The target is an HeH/LEM domain-containing protein from Alcaligenaceae.

Target sequence: MKILYTTKHQDIPAGLSVRNPQYFEKPEQGVKAVYVDGDYPNIVQAYQGLGVDVEVVTIGDAEQAPVDPTDMGLPALRKHLKALGIEFDPKATKDELLALLPPKE

Starting antibody Fv, with its heavy (H:) and light (L:) chains each numbered sequentially: VH: QVQLVQSGAEVKKPGSSVKVSCKASGYTFTDADIHWVRQAPGQGLEWMGEIQPSSGATDYNQRFKGRVTITADESTSTAYMELSSLRSEDTAVYYCARSIYELEGAFDIWGQGTLVTVSS VL: DIVMTQTPLSLSVTPGQPASISCRSSQSLQFGNLFTGLHWYLQKPGQSPQLLIYEVSNRFSGVPDRFSGSGSGTDFTLKISRVEAEDVGVYYCMQALFYPFTFGQGTKLEIK

Predicted structure:
């Protein structure tokens, strides 16, 4: 299970279980990775003390301006397609990879 | 034994062109991308562009668009970078480097560098 | 273009002491939660750059475990737990998330 601690209700990445960090009391069990949206050192320290990978992130502000996929480098574009579950040829050109993206978000 | 071997140092006059070669060995040339990075004397690193050798597709740093041409010859496992309309500011060491999918776009193997000196 | 700013630009360290190098991007290197594209290189005197750390925190093959990377968003750090004589050179961060790929200015590490 991967947990995102955020107070935001929009722009939540897929594949994450969401928790409100303001109600945090103790780490949950069975957690492979933790993402913390904002400054919550109590949450970061608690999971790091258990050897769980913790990443501090910013939700919403990074997504107010749409990311133009044509500005993405090849590594980022390949990773994006993999995250969407879209199979692709590793030797495909940038234009061929862009053509595999859904027509809209 | 993966390596990238570059052509030798060159001295050029302003307004001319230079073409640097980068020969790959020890891996399947079309399985990786080739990047070109330069370093002016006493300065940092500057990415110039890349090529996918499998297709010949390129992406360039806009600073060099119109002056840089990157090509690859699959039959010789060799990439090339040509910089035209040379100026004294183009005096630098030019590196080729490869990137592979498994390393998230990092450059794991670098050529030895090619010094290009532009002087009147 | 994403500007990568390294601090300090120069660092003089007594052997066996720790070192820390900061890399800050002009905009977030976060595309979703899955890819950052932040890599670290060392250029030893008279040599080509060599890969140390890829994707923020992964040590490249053969890199000693005294090297570690961390960070997210705009702030990234390379740490050397105990500096050795062979660590002398210029350290560069690079972002490979958006074109054009860009490097920091470099941090020169010297032995005191």

All structures and binding outcomes described here are computed, and none comes from an experiment.

## Variant 1: H:D33Y + L:N33K + L:F98Y

In the starting design, H:Asp33 forms a salt bridge with target Arg78, L:Asn33 has no stable partner, and L:Phe98 rests against target Val67, Asp71 and Met72. With these changed to tyrosine, lysine and tyrosine, predicted affinity falls sharply, and the start remains the running best. The complex cannot be modelled with confidence. Removing the charge opposite Arg78 is a plausible cause, but its effect cannot be separated from the other edits.

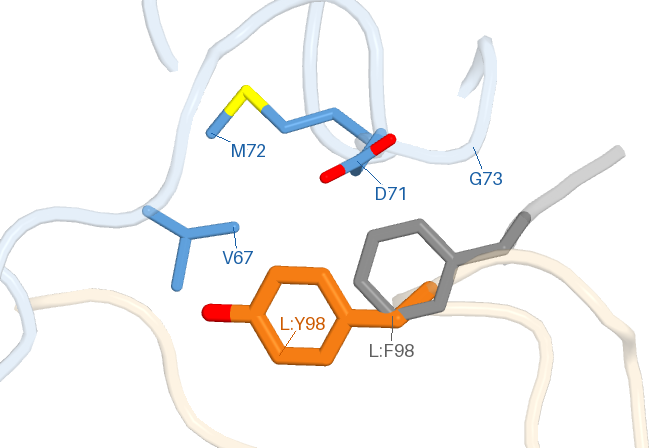
L:F98Y, with the old side chain in gray, the new one in orange, and target Val67, Asp71, Met72 and Gly73 in blue. These views use one predicted model apiece and draw its polar contacts as dashes; the text goes by what most predictions agree on, which may be fewer bonds.

## Variant 2: L:F101L

Leucine replaces L:Phe101, a CDR-L3 residue that lies against target Gly73. The result is a large predicted loss, and phenylalanine stays. No reliable structure shows what leucine touches. Since glycine leaves the backbone exposed, a broad, flat ring may cover this spot better than a smaller, branched side chain.

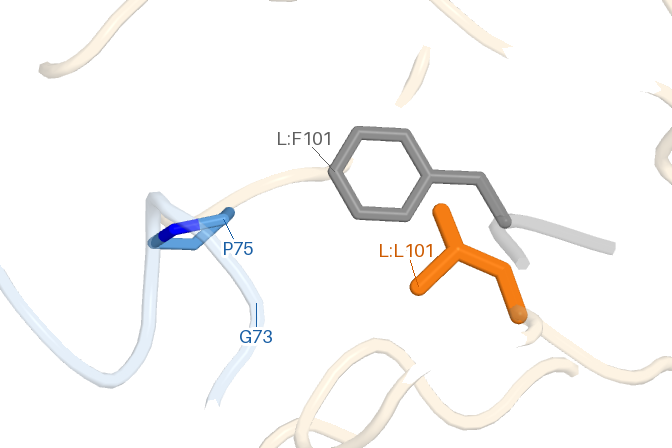
L:F101L beside target Gly73 and Pro75.

## Variant 3: H:D33G + H:E104D + L:L97H

These edits alter H:Asp33 and H:Glu104, which pair with target Arg78 and Lys79 respectively, and L:Leu97, whose backbone hydrogen-bonds to that of target Gly73. The combination is expected to hurt binding severely and is dropped. Its new contacts are uncertain. Glycine removes a charge, aspartate shortens the reach of another, and histidine puts a polar ring beside a close backbone contact, so any of them could contribute.

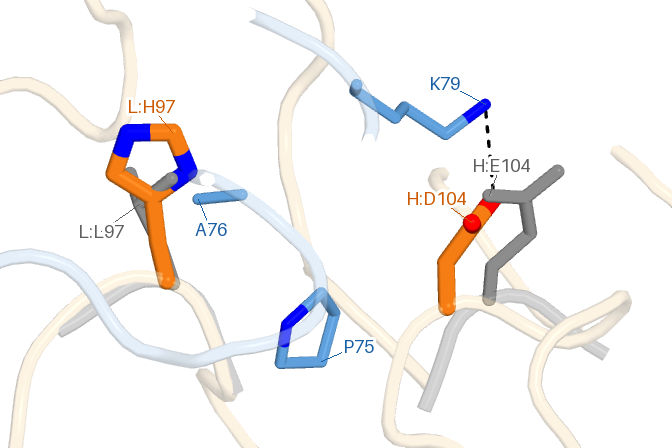
L:L97H and H:E104D with target Pro75, Ala76 and Lys79.

## Variant 4: H:S54H + L:A96R + L:F98K

Before editing, H:Ser54 touches target Lys91, L:Ala96 grazes Pro75, and L:Phe98 covers Val67, Asp71 and Met72. Predicted affinity falls far below that of the running best, which is unchanged. No dependable binding geometry emerges. Adding bulk and positive charge against a site rich in lysine and arginine is probably unfavorable, although no single edit can be blamed.

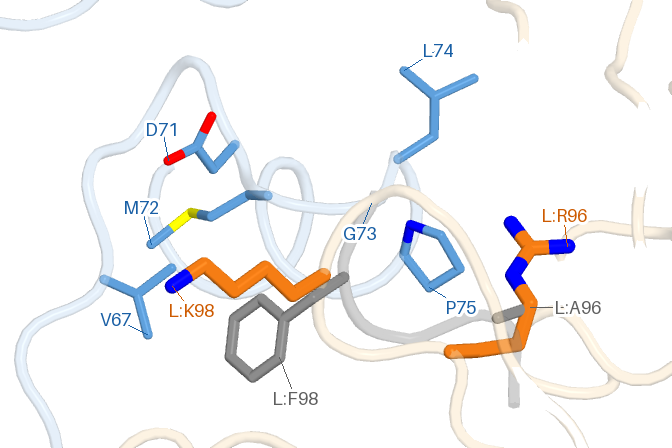
L:F98K and L:A96R with target Val67, Asp71, Met72, Gly73, Leu74 and Pro75.

## Variant 5: H:Q52Y + L:N33I + L:F98L

H:Gln52 contacts target Leu74 and hydrogen-bonds to the backbone of Ala92. It becomes tyrosine, while the unengaged L:Asn33 becomes isoleucine and L:Phe98, on target Val67, Asp71 and Met72, becomes leucine. Predicted affinity is essentially unchanged, so none of the edits is carried forward.

The binder shifts on the target. H:Tyr52 keeps Leu74 but lacks the hydrogen bond, L:Leu98 releases Met72, and L:Ile33 reaches target Leu4, Pro13 and Ile59. Elsewhere, L:Leu34 meets target Tyr35, the salt bridge to Arg78 breaks, and H:Glu104 presses against Lys79 while nearing the like-charged target Glu55. New hydrophobic contact appears to offset poorer polar interactions.

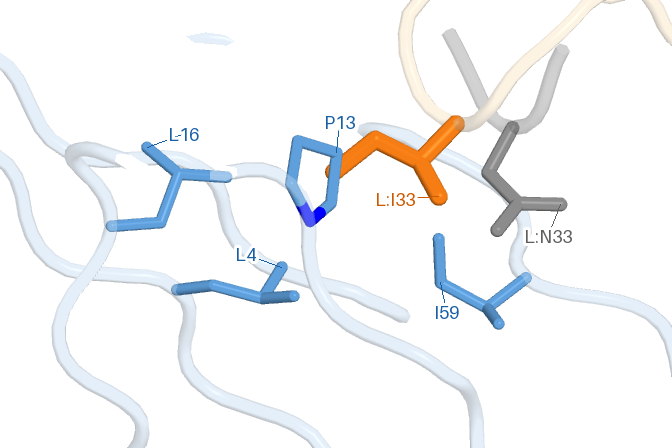
L:N33I with target Leu4, Pro13, Leu16 and Ile59, the old binder superimposed on the new pose.

## Variant 6: H:D31Y

H:Asp31, in CDR-H1, forms a salt bridge with target Lys91. Exchanging it for tyrosine gives a predicted loss, and aspartate is retained. The position of the ring is uncertain, but a neutral side chain cannot replace the ion pair, which probably accounts for the decline.

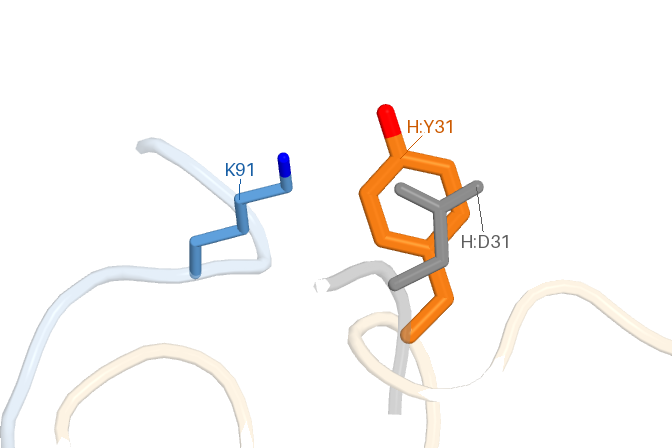
H:D31Y next to target Lys91.

## Variant 7: H:Q52N

This edit keeps the amide of H:Gln52, which contacts target Leu74 and the Ala92 backbone, but shortens it by one methylene. Predicted affinity falls steeply, and the edit is discarded. Without a trustworthy model of the complex, one can only infer that asparagine reaches its partners poorly. Tyrosine keeps Leu74 without the hydrogen bond in variant 5, so reach may matter more than the amide, though the accompanying edits there blur the comparison.

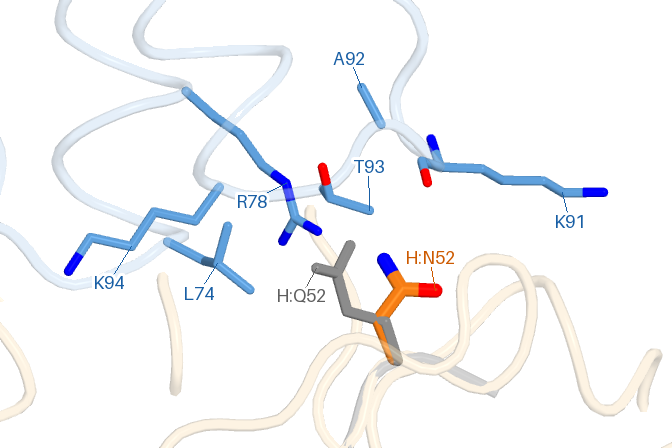
H:Q52N laid onto the earlier design's pose, with target Leu74, Arg78, Lys91, Ala92, Thr93 and Lys94.

## Variant 8: H:S55T

Threonine adds a methyl group to H:Ser55, which only brushes target Thr93. The edit is expected to hurt and is not kept. The variant cannot be placed confidently, and so marginal an original contact does not explain the loss.

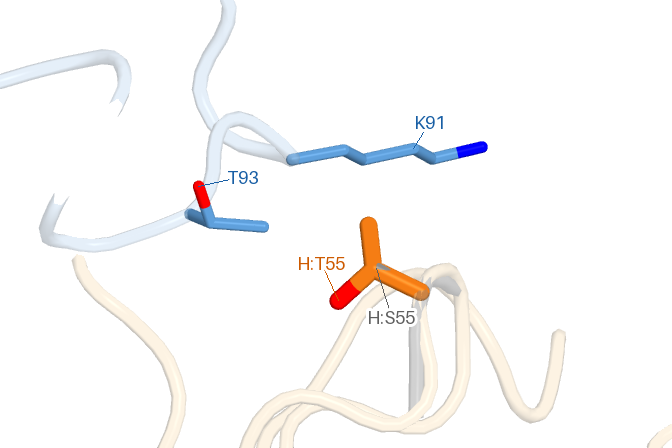
H:S55T laid onto the earlier design's pose, near target Lys91 and Thr93.

## Variant 9: L:Y99L

L:Tyr99 nestles against target Met72, Gly73 and Lys94, pairs its backbone with that of Asp71, and hydrogen-bonds to the backbone of Leu74. Leucine here brings a large predicted loss, leaving the running best as it is. The new contacts are unresolved, but leucine has neither the ring nor the hydroxyl, and probably cannot supply the same mix of packing and hydrogen bonding.

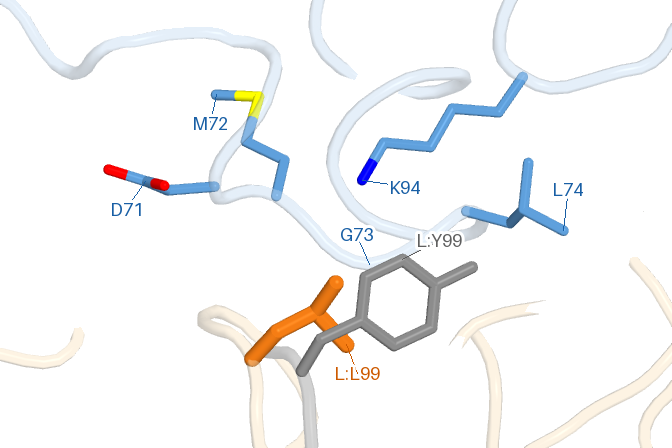
L:Y99L among target Asp71, Met72, Gly73, Leu74 and Lys94.

## Variant 10: H:D59R

Arginine reverses the charge of H:Asp59, which sits just within reach of target Lys94. Predicted affinity falls, and the start is still the running best. No clear binding arrangement is found. Repulsion from the lysine is a reasonable explanation, because charges interact even with little direct contact.

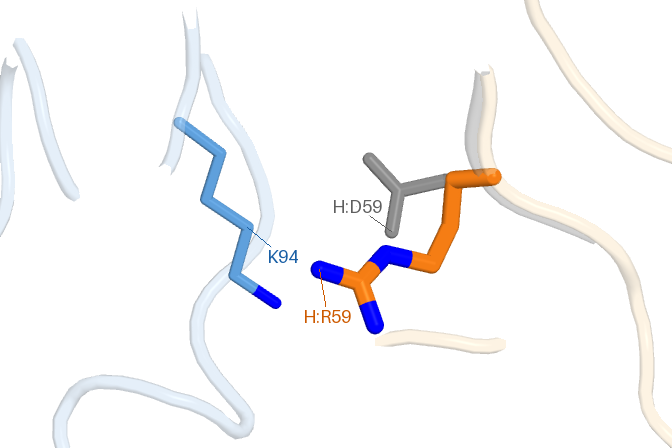
H:D59R laid onto the earlier design's pose, beside target Lys94.

## Variant 11: H:D33E

H:Asp33, the partner of target Arg78, is lengthened by one methylene with its charge preserved. Predicted affinity rises, and this variant becomes the running best. In a shifted pose, H:Glu33 holds the salt bridge and also lies against target Leu74. The longer side chain may reach the arginine more comfortably while adding some nonpolar contact.

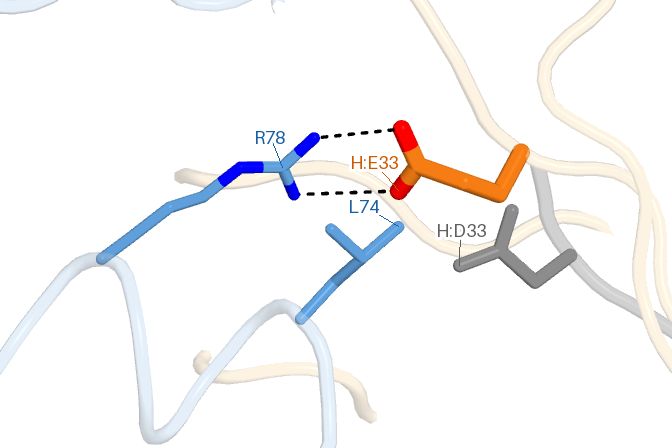
H:D33E with target Leu74 and Arg78.

## Variant 12: H:E104D

With H:Glu33 in place, aspartate replaces H:Glu104, the CDR-H3 residue paired with target Lys79. Predicted affinity holds about level, so glutamate stays. The pose adjusts and H:Asp104 still forms the salt bridge, suggesting that either length serves. This also hints that the other edits drive the loss in variant 3, although the background differs.

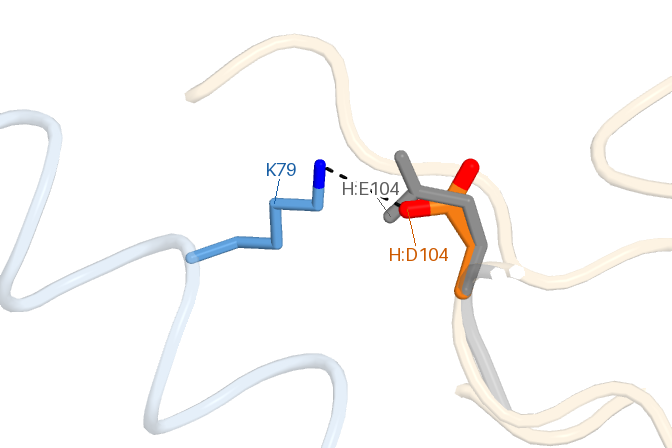
H:E104D with target Lys79, the old binder superimposed on the new pose.

## Variant 13: L:F98I

Isoleucine replaces the ring of L:Phe98, which touches target Val67, Asp71 and Met72. The modelled interface improves, and the edit joins H:D33E in the running best.

L:Ile98 keeps Val67 and Asp71 but gives up Met72. As the binder resettles, H:Tyr101 gains target Phe88, L:Phe101 gains Pro75, and L:Ser28 hydrogen-bonds to the Glu63 backbone, while L:Tyr99 leaves Lys94. A more compact side chain may let neighboring loops fit better. Leucine makes the same local contacts in variant 5 without a net gain, but its own effect is not isolated there.

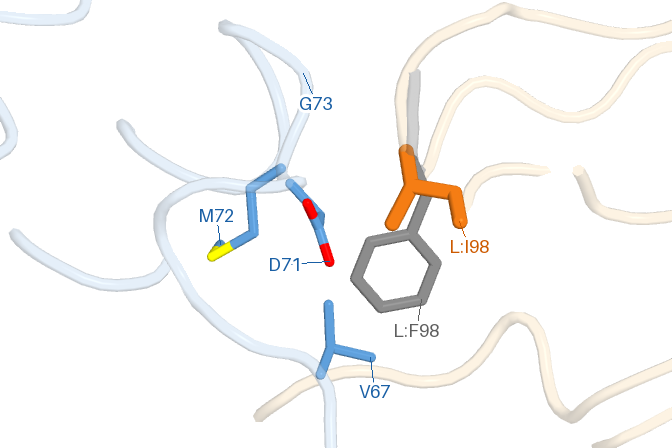
L:F98I with target Val67, Asp71, Met72 and Gly73, the old binder superimposed on the new pose.

## Variant 14: H:E50Y + L:F31L + L:L34Y

H:Glu50 makes only glancing contact with target Leu74. In CDR-L1, L:Phe31 lies on target Val67, Met72 and His80, and L:Leu34 on Pro13. Changing them to tyrosine, leucine and tyrosine yields a predicted gain, and all three edits enter the running best.

The pose moves again. H:Tyr50 now rests on target Leu74, L:Leu31 on Met72 and Ala76, and L:Tyr34 on the helical residues Lys79, His80 and Ala83. H:Tyr101 adds target Pro90, whereas L:Tyr99 loses Met72 and L:Phe101 loses Gly73. Better coverage of Leu74 and its helix may explain the gain, but the credit belongs to the edits as a group.

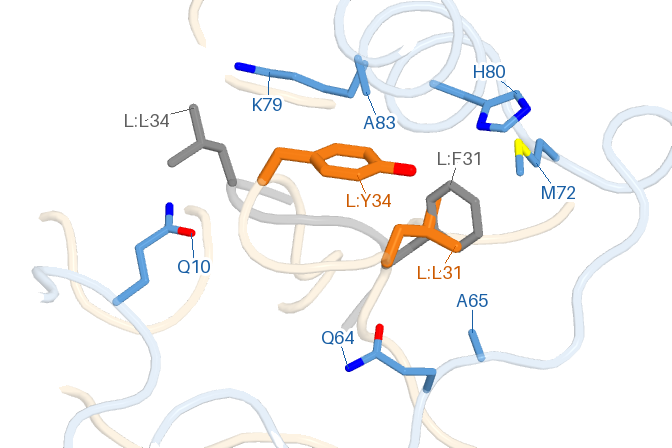
L:L34Y and L:F31L with target Gln10, Gln64, Ala65, Met72, Lys79, His80 and Ala83.

## Variant 15: L:Y34Q

Glutamine replaces L:Tyr34, whose ring lies along target Lys79, His80 and Ala83. There is no appreciable predicted gain or loss, and the running best keeps tyrosine. L:Gln34 merely skims Lys79, so the ring's packing seems dispensable. The gain in variant 14 may therefore owe more to H:E50Y, L:F31L or the removal of L:Leu34.

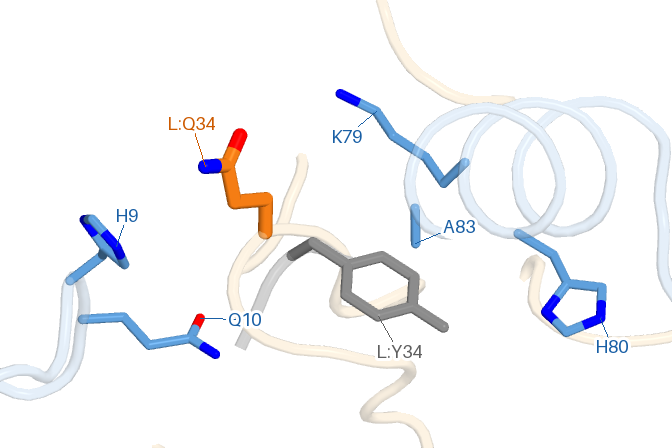
L:Y34Q with target His9, Gln10, Lys79, His80 and Ala83.

## The overall best design

The best design is variant 14, which carries H:D33E + H:E50Y + L:F31L + L:L34Y + L:F98I. Its interface is modelled with confidence, and it is predicted to bind far better than the start.

Final sequence: VH: QVQLVQSGAEVKKPGSSVKVSCKASGYTFTDAEIHWVRQAPGQGLEWMGYIQPSSGATDYNQRFKGRVTITADESTSTAYMELSSLRSEDTAVYYCARSIYELEGAFDIWGQGTLVTVSS VL: DIVMTQTPLSLSVTPGQPASISCRSSQSLQLGNYFTGLHWYLQKPGQSPQLLIYEVSNRFSGVPDRFSGSGSGTDFTLKISRVEAEDVGVYYCMQALIYPFTFGQGTKLEIK

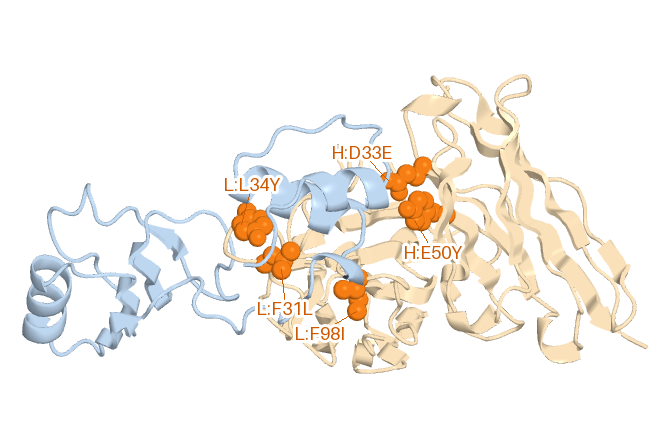
The whole final complex, with the target in pale blue, the binder in pale orange, and side chains that differ from the start as orange spheres.

## What the predictions favor

The predictions favor acidic heavy-chain residues opposite the target's basic ones: H:Asp31 for Lys91, glutamate in preference to aspartate at H:33 for Arg78, and either acid at H:104 for Lys79. Beside these pairs, H:Tyr50 and H:Gln52 cover target Leu74, the glutamine also reaching the Ala92 backbone, and H:Tyr101 spans Arg78, Phe88 and Pro90.

On the light chain, they favor a compact hydrophobic isoleucine at L:98 against target Val67 and Asp71, with the rings of L:Tyr99 and L:Phe101 kept near Gly73 to Pro75. In the best model, L:Leu97 bonds to the Gly73 backbone, L:Leu31 and L:Phe35 pack around target Ala76, and L:Ser28, L:Gln30 and L:Gly32 hydrogen-bond to the target loop from Glu63 to Ala65. Position L:34 accepts tyrosine or glutamine.

The predictions argue against shortening H:Gln52, placing threonine at H:55, or reducing L:Tyr99 or L:Phe101 to leucine. They also disfavor removing the acids or adding positive charge opposite this basic surface, most clearly at H:31 and H:59, where single edits isolate the effect.